# Fitting a nanobody to ribosomal protein mL53

The target is large ribosomal subunit protein mL53 from Decapoda: MALPFLYHGAITRSAGIFSALAKQCSLLSLKPVKKIEFTFDPFAENAVVVRNALDYFHQGKVRDTNPNCVVKTTIVNDRSESTILVKLVDDKKILFKANNLSTLDILVQYNHLVSSKAKAEESADIAKPKLTKSQKKR

The binder starts as this nanobody: QVQLVESGGGLVQAGGSLRLSCAASGSTLRIYDMGWYRQAPGKQRDFLAVIMPRELPFYADSVKGRFTISRDNAKNTAYLQMNSLKVEDTAVYYCAAKFTYSDTGAYWGQGTQVTVSS

Modelled complex:
Amino acid sequence: MALPFLYHGAITRSAGIFSALAKQCSLLSLKPVKKIEFTFDPFAENAVVVRNALDYFHQGKVRDTNPNCVVKTTIVNDRSESTILVKLVDDKKILFKANNLSTLDILVQYNHLVSSKAKAEESADIAKPKLTKSQKKR
Amino acid sequence: QVQLVESGGGLVQAGGSLRLSCAASGSTLRIYDMGWYRQAPGKQRDFLAVIMPRELPFYADSVKGRFTISRDNAKNTAYLQMNSLKVEDTAVYYCAAKFTYSDTGAYWGQGTQVTVSS
């Protein structure tokens, strides 16, 4: 069986792809998000990228960042490209199209474009209470 | 290789019920997304329901509330319970399976005919 080459070519195992995914998942935030929509045909060849992303966003830790965020899954049968549509609270939209992206690519870009806004907003919102806690020496 | 065989189809009067079975061999269904589709003559194959690991089932709007997808890992079988059947539910019903976490392609059964008479 000549499978080892295919595994190395498809996923860089020595780079710890699962560790990289875990790092990006720890950064995920839904705080600036009004609605996130996952659209895919689970039985089409290109769906696995969005299907895997859905699992990461479904984690309780991520959902707890914004319980009011609507998470919607839409199943299609038209062989259309799998997508993730992010609708922000300021009505801006970000669309991820999966055909040429890995799940890791999507998480990295999501954290850059979306989760970064939560960190900036969080710092401004809690400067008083968080600074007080930091001053209390643990 | 996963092989899927549907059964339980047949003729039923409108308002009636049928339970379709999808028996799998060649691998355990526990780690697969399992789905049901149907195709009426001259139409595209329509999505009905999917059950994925760690997710609640998803249903097409046309069958939500009437159809229930389930699986029995001990029998390596997926089911579609169809209630309140309508004439427009007449079609060949297909079971599908795909390994949840990699793009290995989907496996499809041969189909079972369901005919709903009024």

Residues are numbered sequentially along each chain, without an antibody scheme. The target's site combines helical residues (Val48, Arg51, Leu54, Asp55, His58), strand residues (Phe40, Thr73, Ile75) and loop residues (Asp41, Pro42, Phe43, Gln59, Asn77).

Nothing here is measured: structures and binding effects alike are computed. Each step modifies the best design so far, called the reference, and is compared with it.

## Step 1: M52Q

What is M52Q predicted to do to binding?

Decline. This CDR2 substitution trades hydrophobic methionine for a polar amide. Neither the start nor the variant is placed reliably on the target, so contacts cannot explain the result.

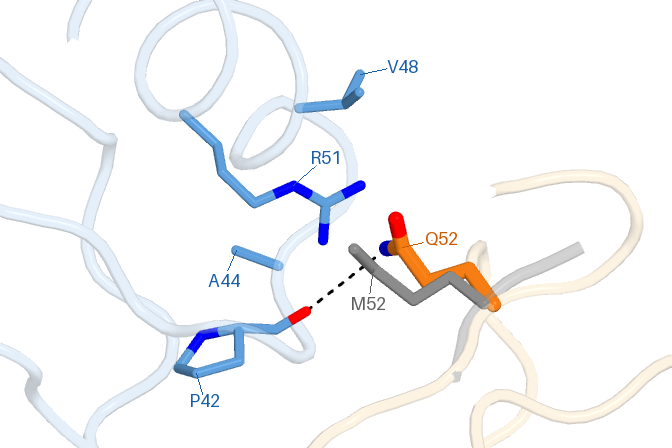
M52Q near target Pro42, Val48 and Arg51, with the old binder laid onto the new pose (old side chain gray, new orange, target blue). These views use one predicted model apiece and draw its polar contacts as dashes; a bond that most other predictions lack is treated as absent in the text.

## Step 2: D33T/M52F/K98I/Y101G

Is D33T/M52F/K98I/Y101G expected to bind worse?

Yes, worse. Charges leave CDR1 and CDR3, while CDR2 gains a ring and CDR3 loses one. The pose stays uncertain, and no single substitution can be blamed.

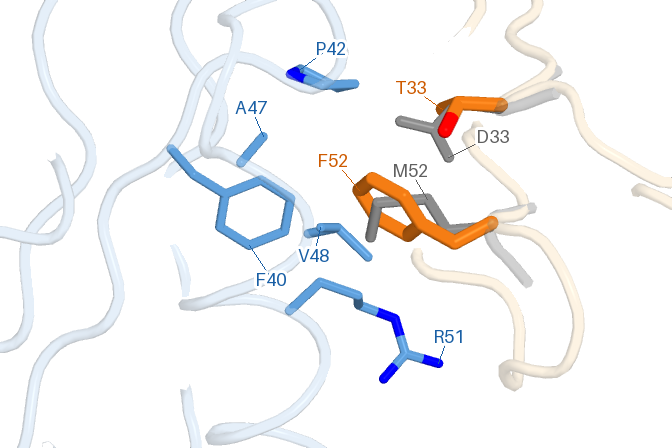
M52F and D33T near target Phe40, Pro42 and Arg51, with the old binder overlaid.

## Step 3: K98S

Does the modelled K98S variant hold the target more tightly?

Seemingly not; its grip loosens. A small hydroxyl side chain replaces a long, positive one in CDR3, with no dependable interface to interpret.

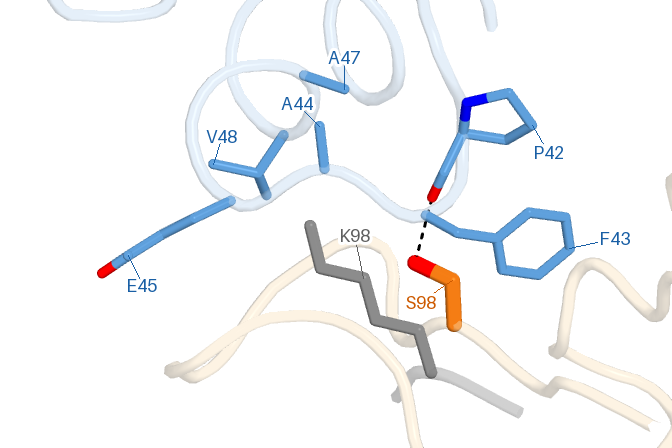
K98S near target Pro42, Phe43 and Glu45.

## Step 4: F58Y/S102T

True or false: would F58Y/S102T cost some predicted binding?

False; binding stays about the same. These conservative substitutions add a hydroxyl in CDR2 and a methyl in CDR3 without settling the pose. Neither is kept.

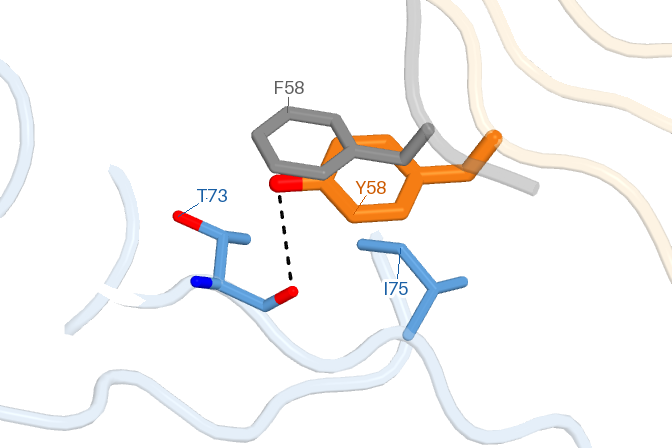
F58Y near target Thr73 and Ile75.

## Step 5: D33V/M52D

Does D33V/M52D improve predicted binding, or is it a liability?

It's a liability. CDR1 loses a negative charge and CDR2 gains one, but where they sit against the target is unresolved.

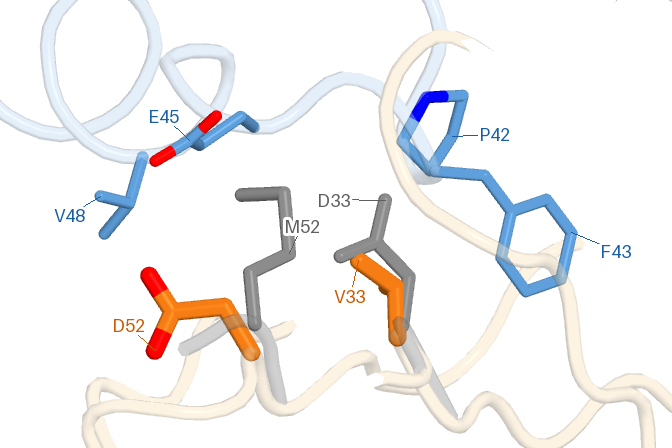
M52D and D33V near target Pro42, Phe43 and Glu45, with the old binder overlaid.

## Step 6: G35A

Which word describes the computed effect of G35A on binding?

Decline. Alanine adds a methyl and restricts the backbone at the end of CDR1, though without a reliable pose the cause is unknown.

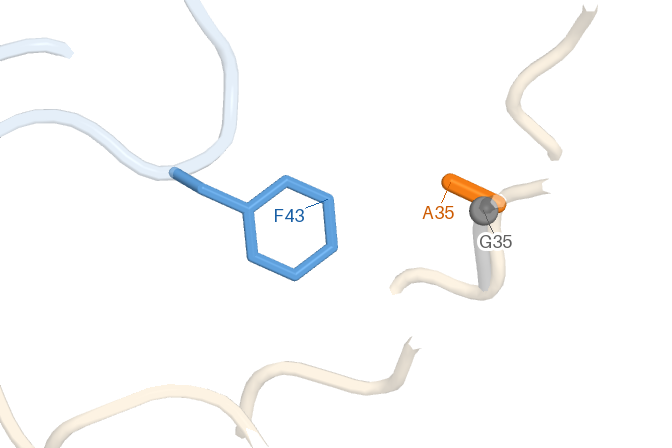
G35A near target Phe43.

## Step 7: M52Y

Is the M52Y variant predicted to bind worse?

Yes, worse. A bulky, hydroxyl-bearing ring replaces flexible methionine in CDR2, and the binder's placement remains doubtful.

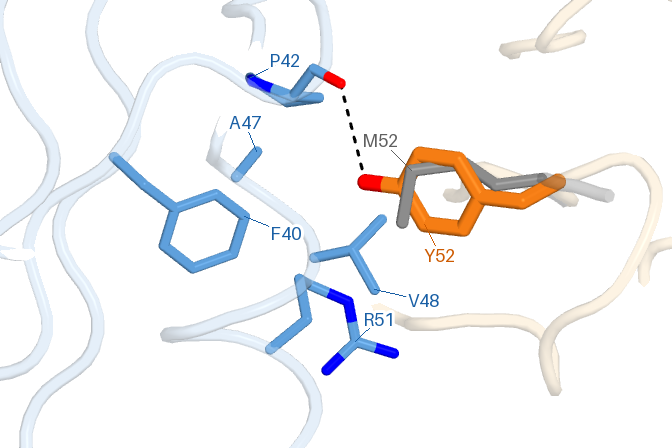
M52Y near target Phe40, Pro42 and Arg51, with the old binder overlaid.

## Step 8: K98I/T100S/Y101G/S102D

Does K98I/T100S/Y101G/S102D tighten the modelled hold?

Seemingly not; the hold weakens. CDR3 becomes more negative and probably more flexible, with no trustworthy contacts to examine. The start remains the reference.

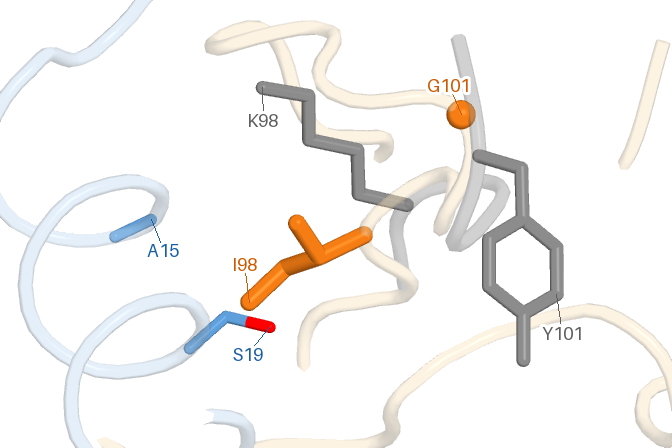
K98I and Y101G near target Ala15 and Ser19, with the old binder overlaid.

## Step 9: Y32N/Y101G

True or false: would Y32N/Y101G reduce predicted binding?

False; it gains binding and becomes the reference. A credible pose now emerges, in which CDR1's Asn32 grazes target Arg51 and Asp55, while CDR3's Gly101 makes no lasting contact. Shedding bulky tyrosines may relieve an obstruction. Y101G also appears in the poorer variants of steps 2 and 8, but neither substitution is tested alone.

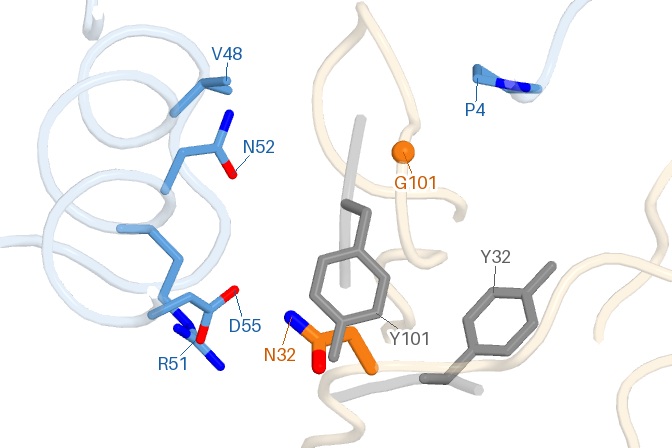
Y101G and Y32N with target Val48, Arg51 and Asp55.

## Step 10: M34A

Is M34A a help or a liability for computed binding?

It helps, and is carried forward. Both methionine and alanine at this CDR1 position only brush target Phe43, but binder Val50 now rests against target Ile75. The smaller side chain may act indirectly, letting neighbouring residues settle closer.

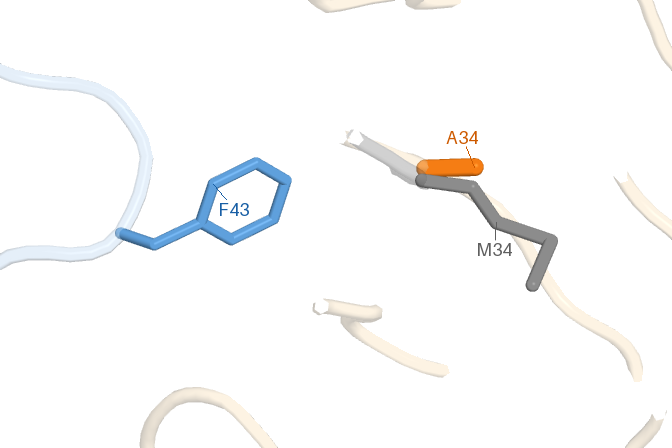
M34A near target Phe43.

## Step 11: D33T/M52F/K98I/D103E

What is the predicted binding consequence of D33T/M52F/K98I/D103E?

Improvement. All four substitutions join the reference. In CDR2, Met52 lies against target Phe40 and Arg51; Phe52 keeps these and adds Pro42, Leu54 and Ile75, suggesting that a ring fills this hydrophobic patch better.

CDR1's Thr33 still meets target Phe43 but gives up Asp33's salt bridge to Arg51. CDR3's Ile98 preserves lysine's contact with target Phe43 and also reaches Arg51, perhaps more easily without a like charge. Binder position 103 has no consistent partner before or after.

Elsewhere, binder Arg45 gains a backbone hydrogen bond to target Asn77, and binder Leu56 meets target His58. Binder Glu55 loses its hydrogen bonds to target His58 and Thr73. No substitution earns sole credit, and three appear in the unsuccessful step 2, so context probably matters.

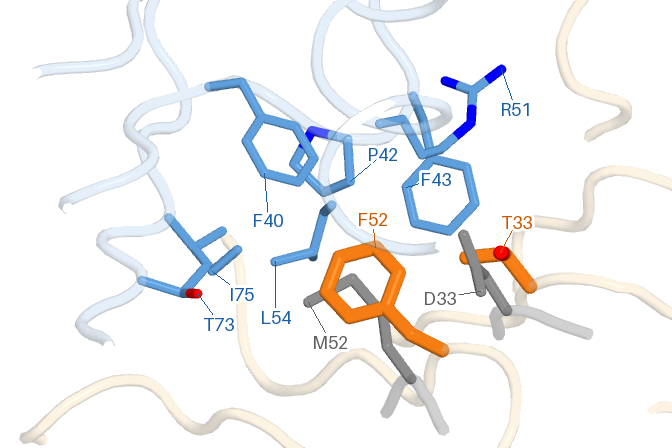
M52F and D33T with target Phe40, Pro42, Phe43, Arg51, Leu54 and Ile75.

## Step 12: F58V

Is F58V expected to bind the target worse?

No, better, so it is kept. Valine in CDR2 contacts target Thr73 and Ile75, just as phenylalanine does. The unchanged partners do not explain the gain, though a compact, branched side chain may fit this strand more comfortably.

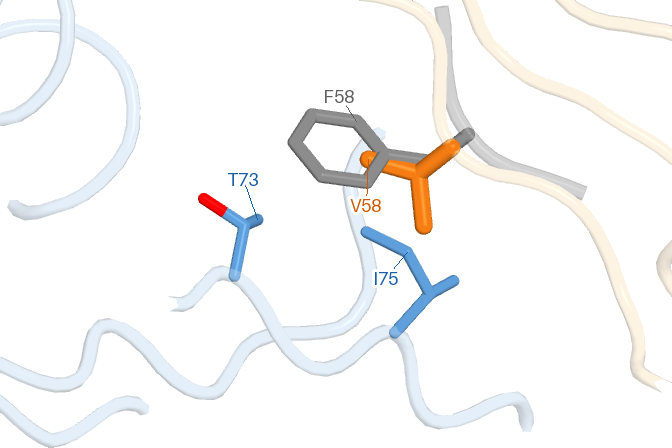
F58V beside target Thr73 and Ile75.

## Step 13: P57I

Does the modelled P57I variant grip more tightly?

Seemingly yes, and it becomes the reference. Neither residue at this CDR2 position steadily touches the target, and binder Pro53 loses contact with target Asp55. The contacts leave the gain unexplained; releasing proline's backbone constraint is one possibility.

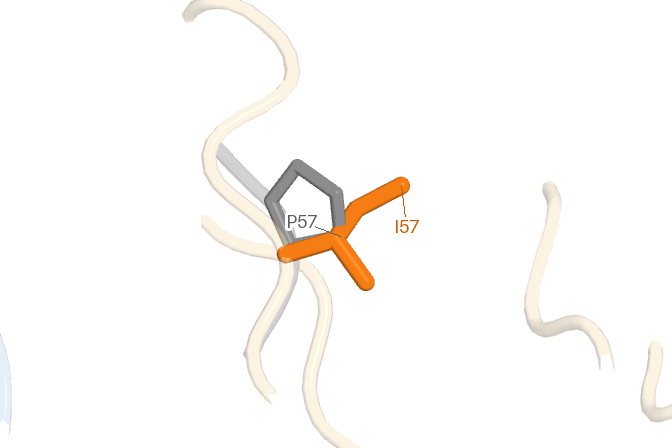
P57I, with no target residue close enough to draw.

## Step 14: F52Y

True or false: would F52Y cost predicted binding?

True, and the loss is large, so Phe52 stays. Its ring sits against target Phe40, Pro42, Leu54 and Ile75, whereas the tyrosine variant cannot be placed reliably. The only addition is a hydroxyl, which plausibly crowds this patch or is buried without a hydrogen-bond partner.

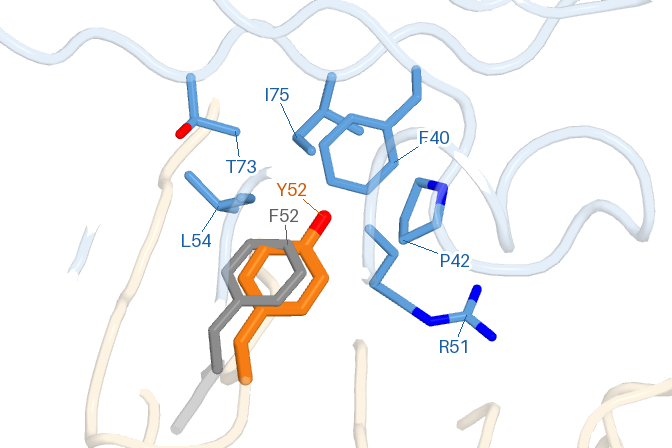
F52Y with target Phe40, Pro42, Leu54 and Ile75.

## Step 15: A34T/F52L/L56G/A106D

Does A34T/F52L/L56G/A106D improve computed binding, or is it a liability?

It's a severe liability, and is dropped. In the reference, binder Ala34 skims target Phe43, and CDR3's Ala106 presses against that same ring. Binder Phe52 covers the hydrophobic patch, while binder Leu56 meets target Leu54 and His58. The variant has no dependable pose. Smaller CDR2 side chains or a charge beside target Phe43 could be responsible, but their effects cannot be separated.

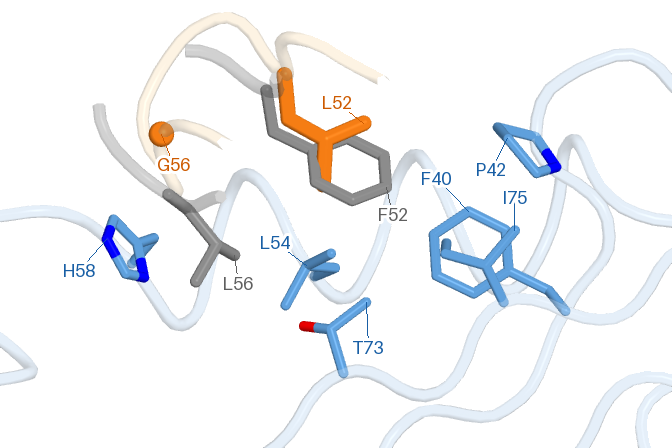
F52L and L56G with target Phe40, Leu54, His58 and Ile75.

## What does this target want from a binder?

The best design comes from step 13 and is predicted to bind far better than the start, with a confidently modelled interface. It carries Y32N/D33T/M34A/M52F/P57I/F58V/K98I/Y101G/D103E.

Its sequence is: QVQLVESGGGLVQAGGSLRLSCAASGSTLRINTAGWYRQAPGKQRDFLAVIFPRELIVYADSVKGRFTISRDNAKNTAYLQMNSLKVEDTAVYYCAAIFTGSETGAYWGQGTQVTVSS

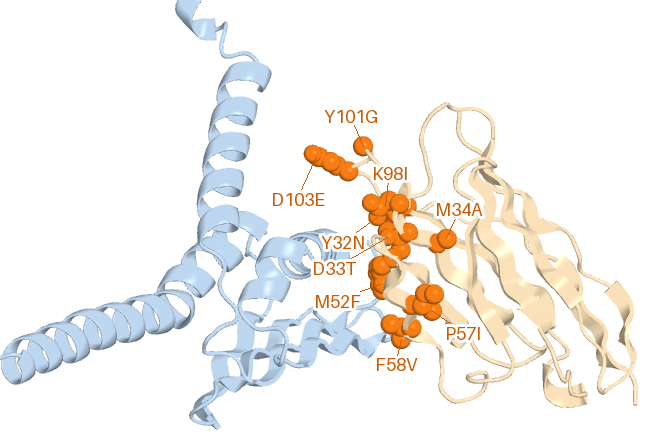
The final complex, with the target pale blue, the binder pale orange and side chains that differ from the start as orange spheres.

The predictions favor a largely hydrophobic face, with phenylalanine at binder position 52 against target Phe40, Pro42, Leu54 and Ile75. Target Phe43 is surrounded by uncharged binder residues: Thr33, Val50, Ala96, Ile98 and Ala106, plus framework Tyr37 and Trp108. Binder Phe47, Val50 and Val58 cover target Ile75, and binder Leu56 lies on the helix. Single substitutions support small alanine at binder position 34, isoleucine over proline at 57 and compact valine at 58.

Polar contacts complete the modelled interface, though no step tests them directly. Binder Arg54 forms a salt bridge with target Asp55, and binder Arg45 makes a backbone hydrogen bond to target Asn77.

The predictions argue most clearly against tyrosine at binder position 52, and other polar residues there also fare poorly. More tentatively, since these substitutions are tried only together, they discourage shrinking binder positions 52 and 56 or putting a charge at 106.